An arginine juts from a helix of the target, the arsenical resistance operon repressor from Gammaproteobacteria, and meets two acidic side chains of the starting nanobody. All structures and binding effects here are computed, so experiments might tell a different story.

Target: MSLLPLQLFKNLADETRLGIVLLLKARGELCVCDLCTALAQSQPKISRHLAMLRESGLLRDRKQGKWVHYRLSPQMPAWAAQVIEQAWLSQQDDVRLMISRLTDGPGCR

Starting nanobody: QLQLVESGGGLVQAGGSMRLSCAASRNIEDYLVGWHRQAPGKQRELVAKIFEDIPDYADSVKGRFTISRDNTKNTVYLQMNSLKVEDTAVYYCAARELSREPTYWGQGTQVTVSS

Predicted starting complex, target first:
């Protein structure tokens, strides 16, 4: 199942999913608690959007100990990665603000 | 405990169109719903899936098939256009939650494409 542009744009046409994708672009890998904190959103809402992004092939998860970590899929086609990068470049100040809500220390505590 | 019933299959001439329906016994808004097909002597393969309004398609059907849903009717549709003899198969509806929940299957509907 190859990623189509319409599938990518429908995923990104949501403020929460766009925020998740841009945060992961900026930080590489985050757990669900970090995403909830950075986006100031509830865990049930964030978890639902993560599942949608994972089912569309945009995220990979991995379990490390008792925590699940998410990252942008390394199998993402180059054209899709470029779309995300351009969106990130346009939103760097907003992304920085979201990241500023995170604290140093282990996530998902 | 979720029941799925497919309908709309039958015989169609190559180049023709057909629409399959998958009716669910209850609300499927939070389900990933897909169509699979199994041709004689082949393994069952995913054809299309949809969650909310975000579809995904097998490469063999892109541009010809469209999956959609109507949550008010608890129904998912597969519109099949430009049908080929190679599309002949039993088509199954399947649904699962995005978590690790079990997959629920319908009984299947036969689609036969004649030349």
């Amino acid at each position: 199942m190859s990623l189509l542009p319409l599938q990518l744009f429908k995923n990104l046409a949501d403020e929460t999913r766009l925020g998740i994708v841009l945060l992961l672009k900026a930080r590489g890998e985050l757990c669900v608690c970090d995403l909830c904190t950075a986006l100031a959103q509830s865990q049930p809402k964030i978890s639902r959007h993560l599942a949608m992004l994972r089912e569309s092939g945009l995220l990979r998860d991995r379990k490390q100990g008792k925590w699940v970590h998410y990252r942008l899929s390394p199998q993402m086609p180059a054209w899709a990665a470029q779309v995300i990068e351009q969106a990130w470049l346009s939103q760097q100040d907003d992304v920085r603000l979201m990241i500023s809500r995170l604290t140093d220390g282990p996530g998902c505590r | 405990q979720l029941q799925l019933v497919e309908s709309g299959g039958g015989l169609v001439q190559a180049g023709g169109s057909m629409r399959l329906s998958c009716a669910a016994s209850r609300n499927i808004e939070d389900y990933l719903v897909g169509w699979h097909r199994q041709a004689p002597g082949k393994q069952r393969e995913l054809v299309a899936k949809i969650f909310e309004d975000i579809p995904d398609y097998a490469d063999s059907v892109k541009g010809r098939f469209t999956i959609s849903r109507d949550n008010t009717k608890n129904t998912v549709y597969l519109q099949m256009n430009s049908l080929k003899v190679e599309d002949t198969a039993v088509y199954y509806c399947a649904a699962r939650e995005l978590s690790r929940e079990p997959t629920y299957w319908g009984q299947g509907t036969q689609v036969t494409v004649s030349s």

Numbering runs sequentially along each chain, not by an antibody scheme. Each candidate edits the parent, the best nanobody so far. Residues belong to the binder unless labelled as the target's.

## Candidate 1

Glu52 and Arg96 form salt bridges with target Arg48 and Glu55, respectively. Asp56 touches target Met1 and Gln7, and Leu98 touches target Ala51 and Met52. What does E52Q/D56Y/R96F/L98I do?

Result: Predicted binding is greatly reduced, and no reliable pose emerges. Removing two charge pairs is a plausible cause.

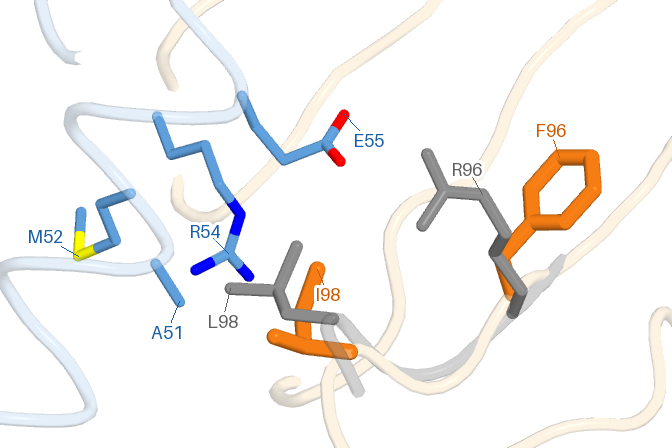
L98I and R96F overlaid on the parent's pose near target Ala51, Met52 and Glu55, with old side chains gray, new ones orange and target residues blue. Only one of the repeated predictions is pictured each time, with dashes for its possible hydrogen bonds; the discussion ignores those that don't recur across predictions.

## Candidate 2

Leu32 rests against target Glu55, Phe51 against target Met52, and Ile54 against target Lys10 and Asn11. Asp53 has a backbone hydrogen bond to that lysine. How does L32A/F51W/D53G/I54H fare?

Result: It is far inferior by the score and cannot be placed with confidence. Reshaping three packing residues while glycine loosens CDR2 may spoil the fit.

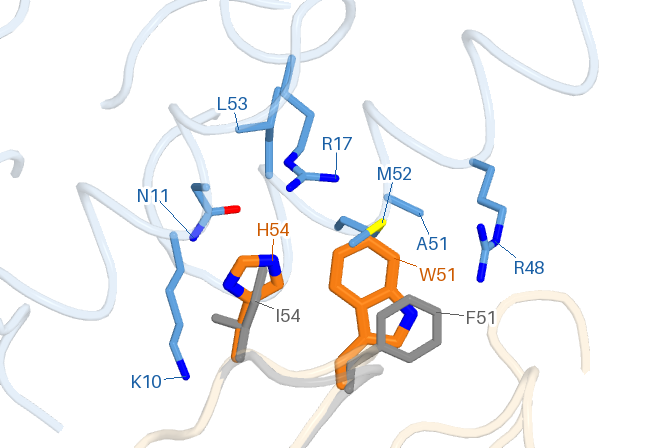
I54H and F51W on the parent's pose, near target Lys10, Asn11 and Met52.

## Candidate 3

Glu52 pairs with target Arg48, while Asp53 bonds through its backbone to target Lys10. What follows from E52Y/D53Q?

Result: Predicted affinity is much lower, with the binding geometry uncertain. The lost charge at 52 is the likelier cause, since glutamine could still make a backbone bond.

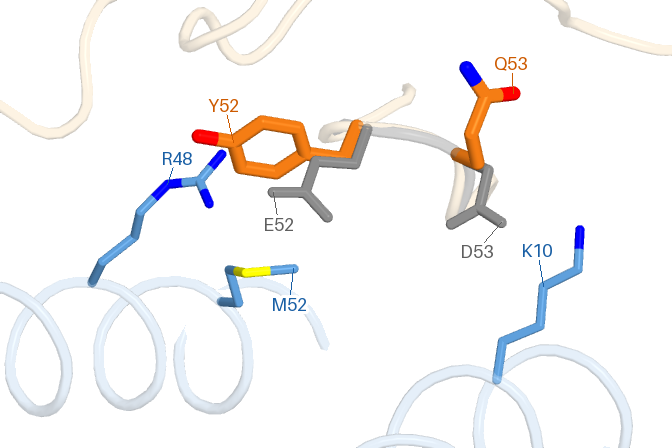
E52Y and D53Q on the parent's pose, beside target Lys10, Arg48 and Met52.

## Candidate 4

E52W/D56M replaces a partner of target Arg48 and a neighbour of target Met1 and Gln7. How does the complex respond?

Result: The pair is predicted to destabilize it severely, leaving no dependable pose. Tryptophan can stack against arginine, but probably cannot make up for the salt bridge here.

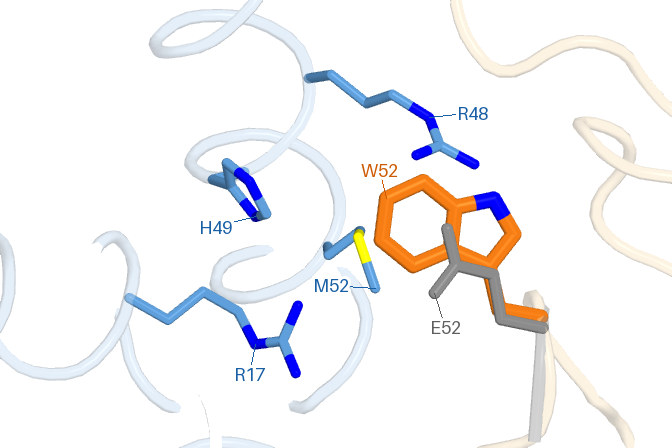
E52W on the parent's pose, among target Arg17, Arg48, His49 and Met52.

## Candidate 5

E52V/D56T puts small, branched residues at the same contacts with target Arg48, Met1 and Gln7. What happens?

Result: Predicted binding is sharply reduced, and the contacts are unresolved. Large and small replacements for Glu52 fare alike, which suggests that charge matters more than size.

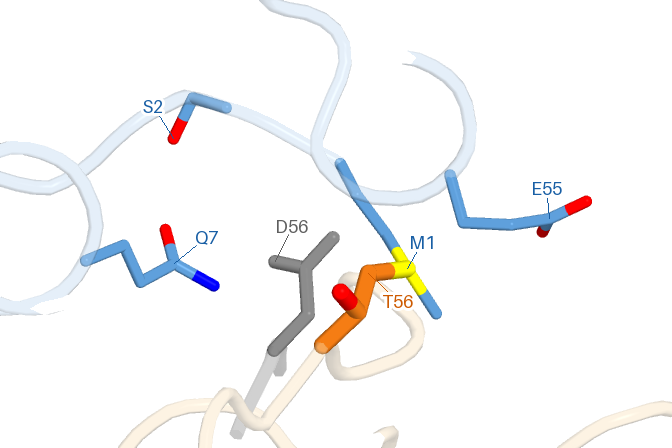
D56T with target Met1, Ser2, Gln7 and Glu55.

## Candidate 6

Tyr57 grazes target Met1 and Ser2, and Leu98 in CDR3 lies on target Ala51 and Met52. What is the effect of Y57D/L98E?

Result: Predicted affinity is far lower, without a trustworthy pose. A carboxylate is costly to bury against nonpolar side chains, though losing the tyrosine may also contribute.

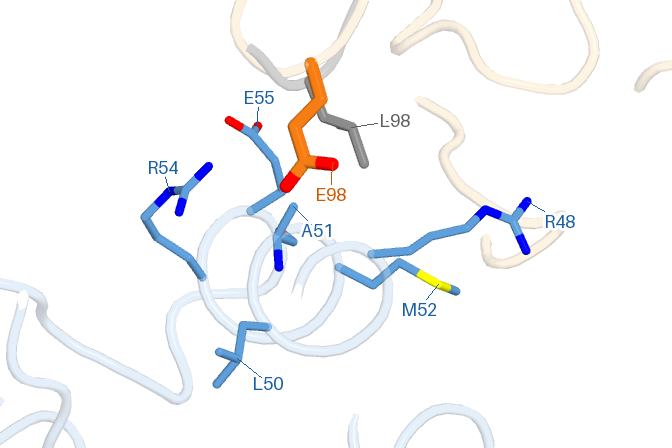
L98E on the parent's pose, facing target Ala51, Met52 and Glu55.

## Candidate 7

Phe51 and Leu98 share target Met52, Ile54 meets target Lys10 and Asn11, and Pro55 brushes target Gln7 and Lys10. Where does F51Y/I54L/P55I/L98I rank?

Result: By the score it is far inferior, and its placement is unclear. The chemistry changes little, so altered shape or the loss of proline's rigidity may be responsible.

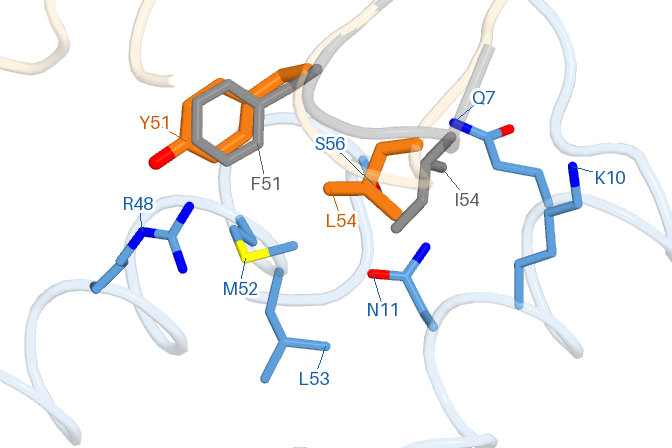
I54L and F51Y on the parent's pose, near target Lys10, Asn11 and Met52.

## Candidate 8

Tyr57 only skims target Met1 and Ser2, and Ser99 has no lasting contact. What does Y57I/S99T bring?

Result: Predicted binding is improved, and this becomes the parent. Ile57 grazes target Met1, Thr99 finds no steady partner, and Phe51 gains contact with target Arg48. The edited residues' own contacts do not explain the gain.

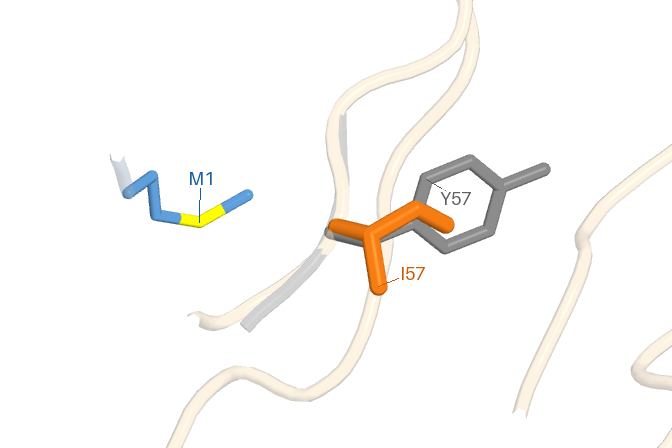
Y57I beside target Met1.

## Candidate 9

Phe51 touches target Arg48 and Met52. Asp56 contacts target Met1 and here hydrogen-bonds to target Gln7. Pro55 skims target Gln7 and Lys10, and Ile57 skims target Met1. How does F51I/P55T/D56F/I57Y compare?

Result: It is predicted to stabilize the complex, and all four edits carry forward. Ile51 lies against target Met52 and Glu55, Thr55 makes a backbone hydrogen bond to target Gln7, and Phe56 spans target Met1, Gln7 and Ser56. Asp30 and Leu98 gain contacts with target Arg48, while Asp59 loses its bonds to target Ser2. The ring at 56 may cover this surface better than aspartate, but no edit is isolated.

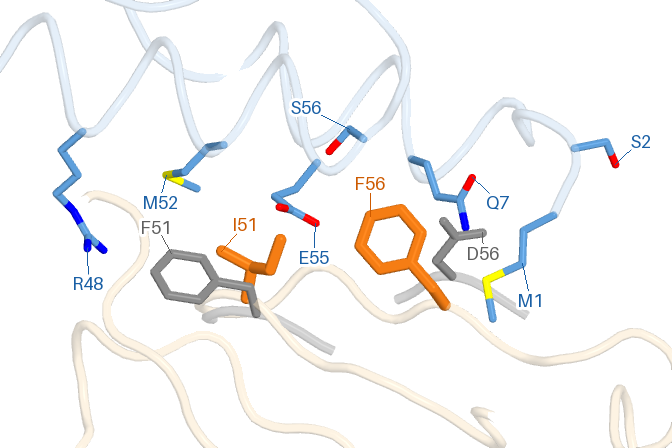
D56F and F51I with target Met1, Gln7, Met52, Glu55 and Ser56.

## Candidate 10

Asp30 in CDR1 holds target Arg48 by a salt bridge and a backbone hydrogen bond. Asp53 engages target Lys10, Tyr57 brushes target Met1, and Glu29 has no steady partner. What comes of E29I/D30K/D53G/Y57L?

Result: Predicted binding is heavily reduced, with no convincing pose. Lysine at 30 probably turns attraction to the arginine into repulsion.

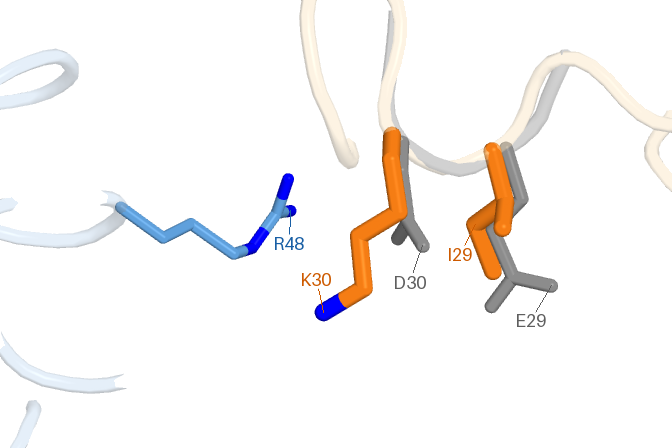
D30K and E29I on the parent's pose, near target Arg48.

## Candidate 11

Ala58 scarcely reaches target Met1, while Leu98 sits against target Arg48 and Met52. What does A58Y/L98W change?

Result: Predicted affinity is much lower. Tyr58 remains marginal, Trp98 touches target Ala51 and Met52, and Asp30 loses its backbone bond to target Arg48. The bulky indole may disturb the arrangement around that arginine.

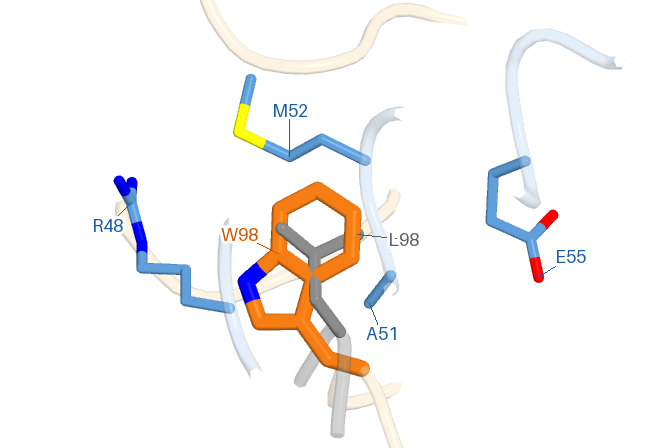
L98W with target Arg48, Ala51, Met52 and Glu55.

## Candidate 12

Asp30 and Leu98 both contact target Arg48, Thr55 bonds to target Gln7, and Thr99 now touches target Ser47. How does D30N/T55I/L98I/T99S perform?

Result: It is predicted to destabilize the complex greatly. Asn30 hardly reaches target Arg48, Ile98 shifts to target Ala51, Met52 and Glu55, and Ser99 only grazes target Ala51. Ile55 keeps the backbone bond, but Ile54 loses some packing. A weaker hold on the arginine is a likely contributor.

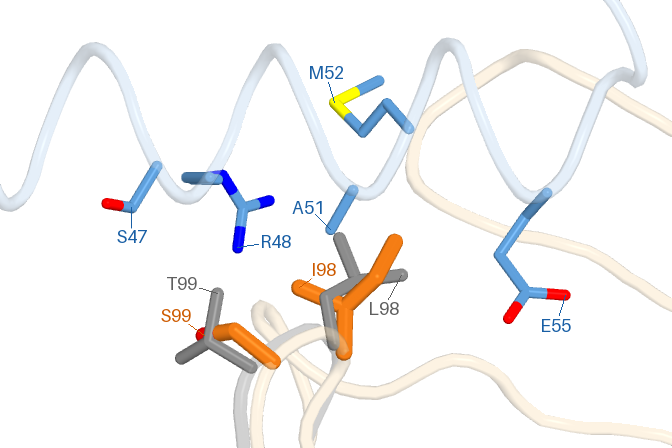
L98I and T99S near target Ser47, Arg48, Ala51 and Met52.

## Candidate 13

Glu52 pairs with target Arg48 and touches target Met52, and Phe56 covers target Met1, Gln7 and Ser56. What about E52H/F56W?

Result: The candidate is far inferior by the score. His52 keeps only the methionine contact, and Trp56 loses target Gln7. The missing salt bridge fits the other Glu52 replacements, though the larger ring may add to the cost.

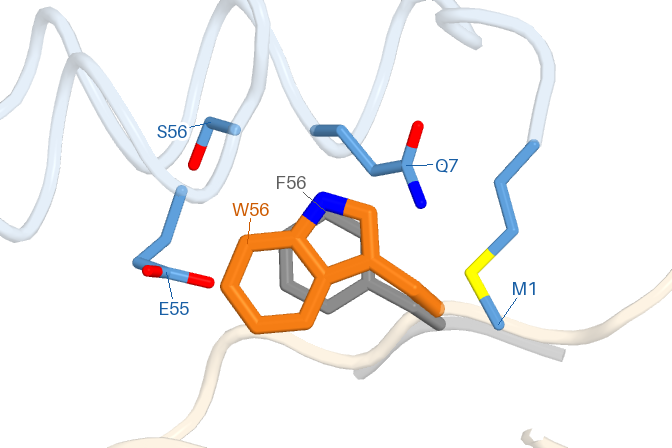
F56W among target Met1, Gln7, Glu55 and Ser56.

## Candidate 14

Thr55 bonds through its backbone to target Gln7, and Phe56 rests on target Met1, Gln7 and Ser56. What does T55P/F56Y do?

Result: Predicted affinity is higher, making this the parent. Pro55 retains the backbone bond, while Tyr56 lies against target Gln7 and Ser56 and adds a hydrogen bond to target Asn11. Framework Asp59 and Lys62 regain target Ser2 and Leu4, respectively. The hydroxyl plausibly anchors the ring, and proline may steady the loop.

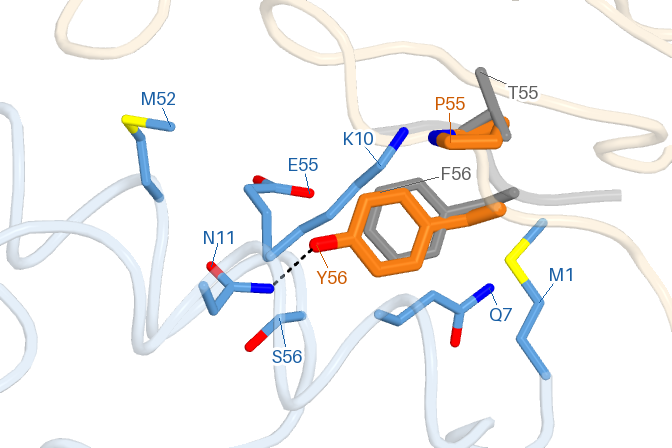
F56Y and T55P with target Gln7, Lys10, Asn11 and Ser56.

## Candidate 15

Pro55 bonds to target Gln7, and Tyr56 engages target Gln7, Asn11 and Ser56. How does P55M/Y56L fare?

Result: Predicted binding is reduced. Met55 keeps the backbone bond and Leu56 the packing, but the bond to target Asn11 disappears, and Ile54 loses target Gln7 and Lys10. Nonpolar contact alone seems to offer less than tyrosine does, although losing proline may also matter.

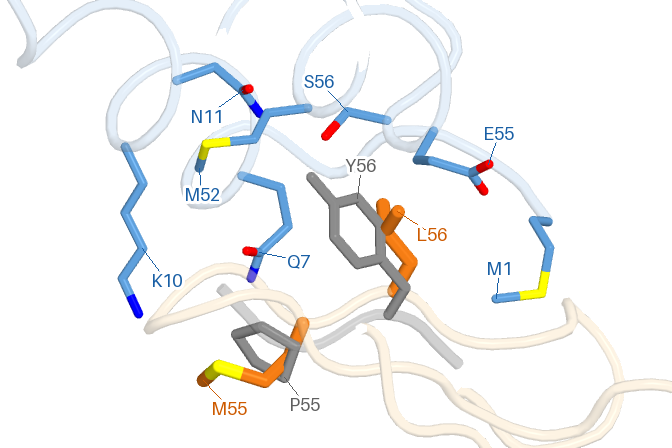
Y56L and P55M with target Gln7, Lys10, Asn11 and Ser56.

## Candidate 16

Ile51 touches target Met52 and Glu55, Ile54 and Tyr56 share target Gln7 and Asn11, and Ala58 skims target Met1. What follows from I51W/I54Y/Y56S/A58W?

Result: These edits are predicted to destabilize the complex strongly, and no credible pose remains. Three new aromatics may crowd CDR2, while serine is probably too short to replace the tyrosine's contacts.

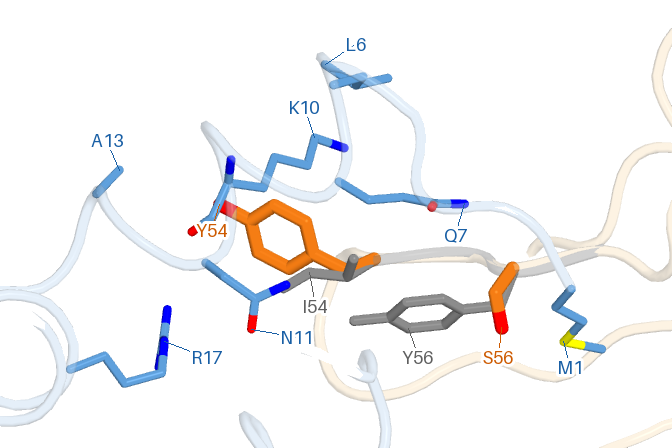
I54Y and Y56S on the parent's pose, near target Gln7, Lys10 and Asn11.

## What the target wants

Candidate 14 is the best overall and far superior to the start by the score. Its net edits are F51I/D56Y/S99T.

Final nanobody: QLQLVESGGGLVQAGGSMRLSCAASRNIEDYLVGWHRQAPGKQRELVAKIIEDIPYYADSVKGRFTISRDNTKNTVYLQMNSLKVEDTAVYYCAARELTREPTYWGQGTQVTVSS

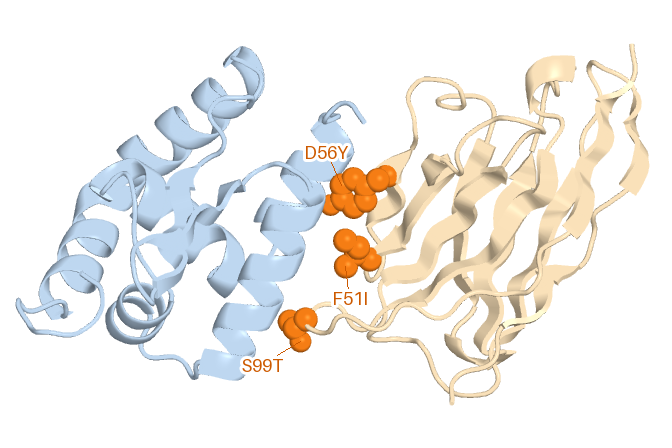
The final complex, with the target pale blue, the binder pale orange and side chains that differ from the start as orange spheres.

The predictions favor acidic Asp30 and Glu52 around target Arg48, and basic Lys49 and Arg96 opposite target Glu55. They also favor medium-sized aliphatic side chains: Ile51 and Leu98 on target Met52, and Ile54 along target Gln7, Lys10 and Asn11. Next to Pro55, the preferred residue is Tyr56, which offers both a ring for packing and a hydroxyl for target Asn11. Framework Leu46, Asp59 and Lys62 hold the target's N-terminus, though they remain untested, as does Lys49.

The predictions disfavor removing the charge at 30 or 52, placing tryptophan at 51, and replacing Ile54 or Leu98, even with their isomers. Because every candidate combines edits, these preferences for single positions are inferences.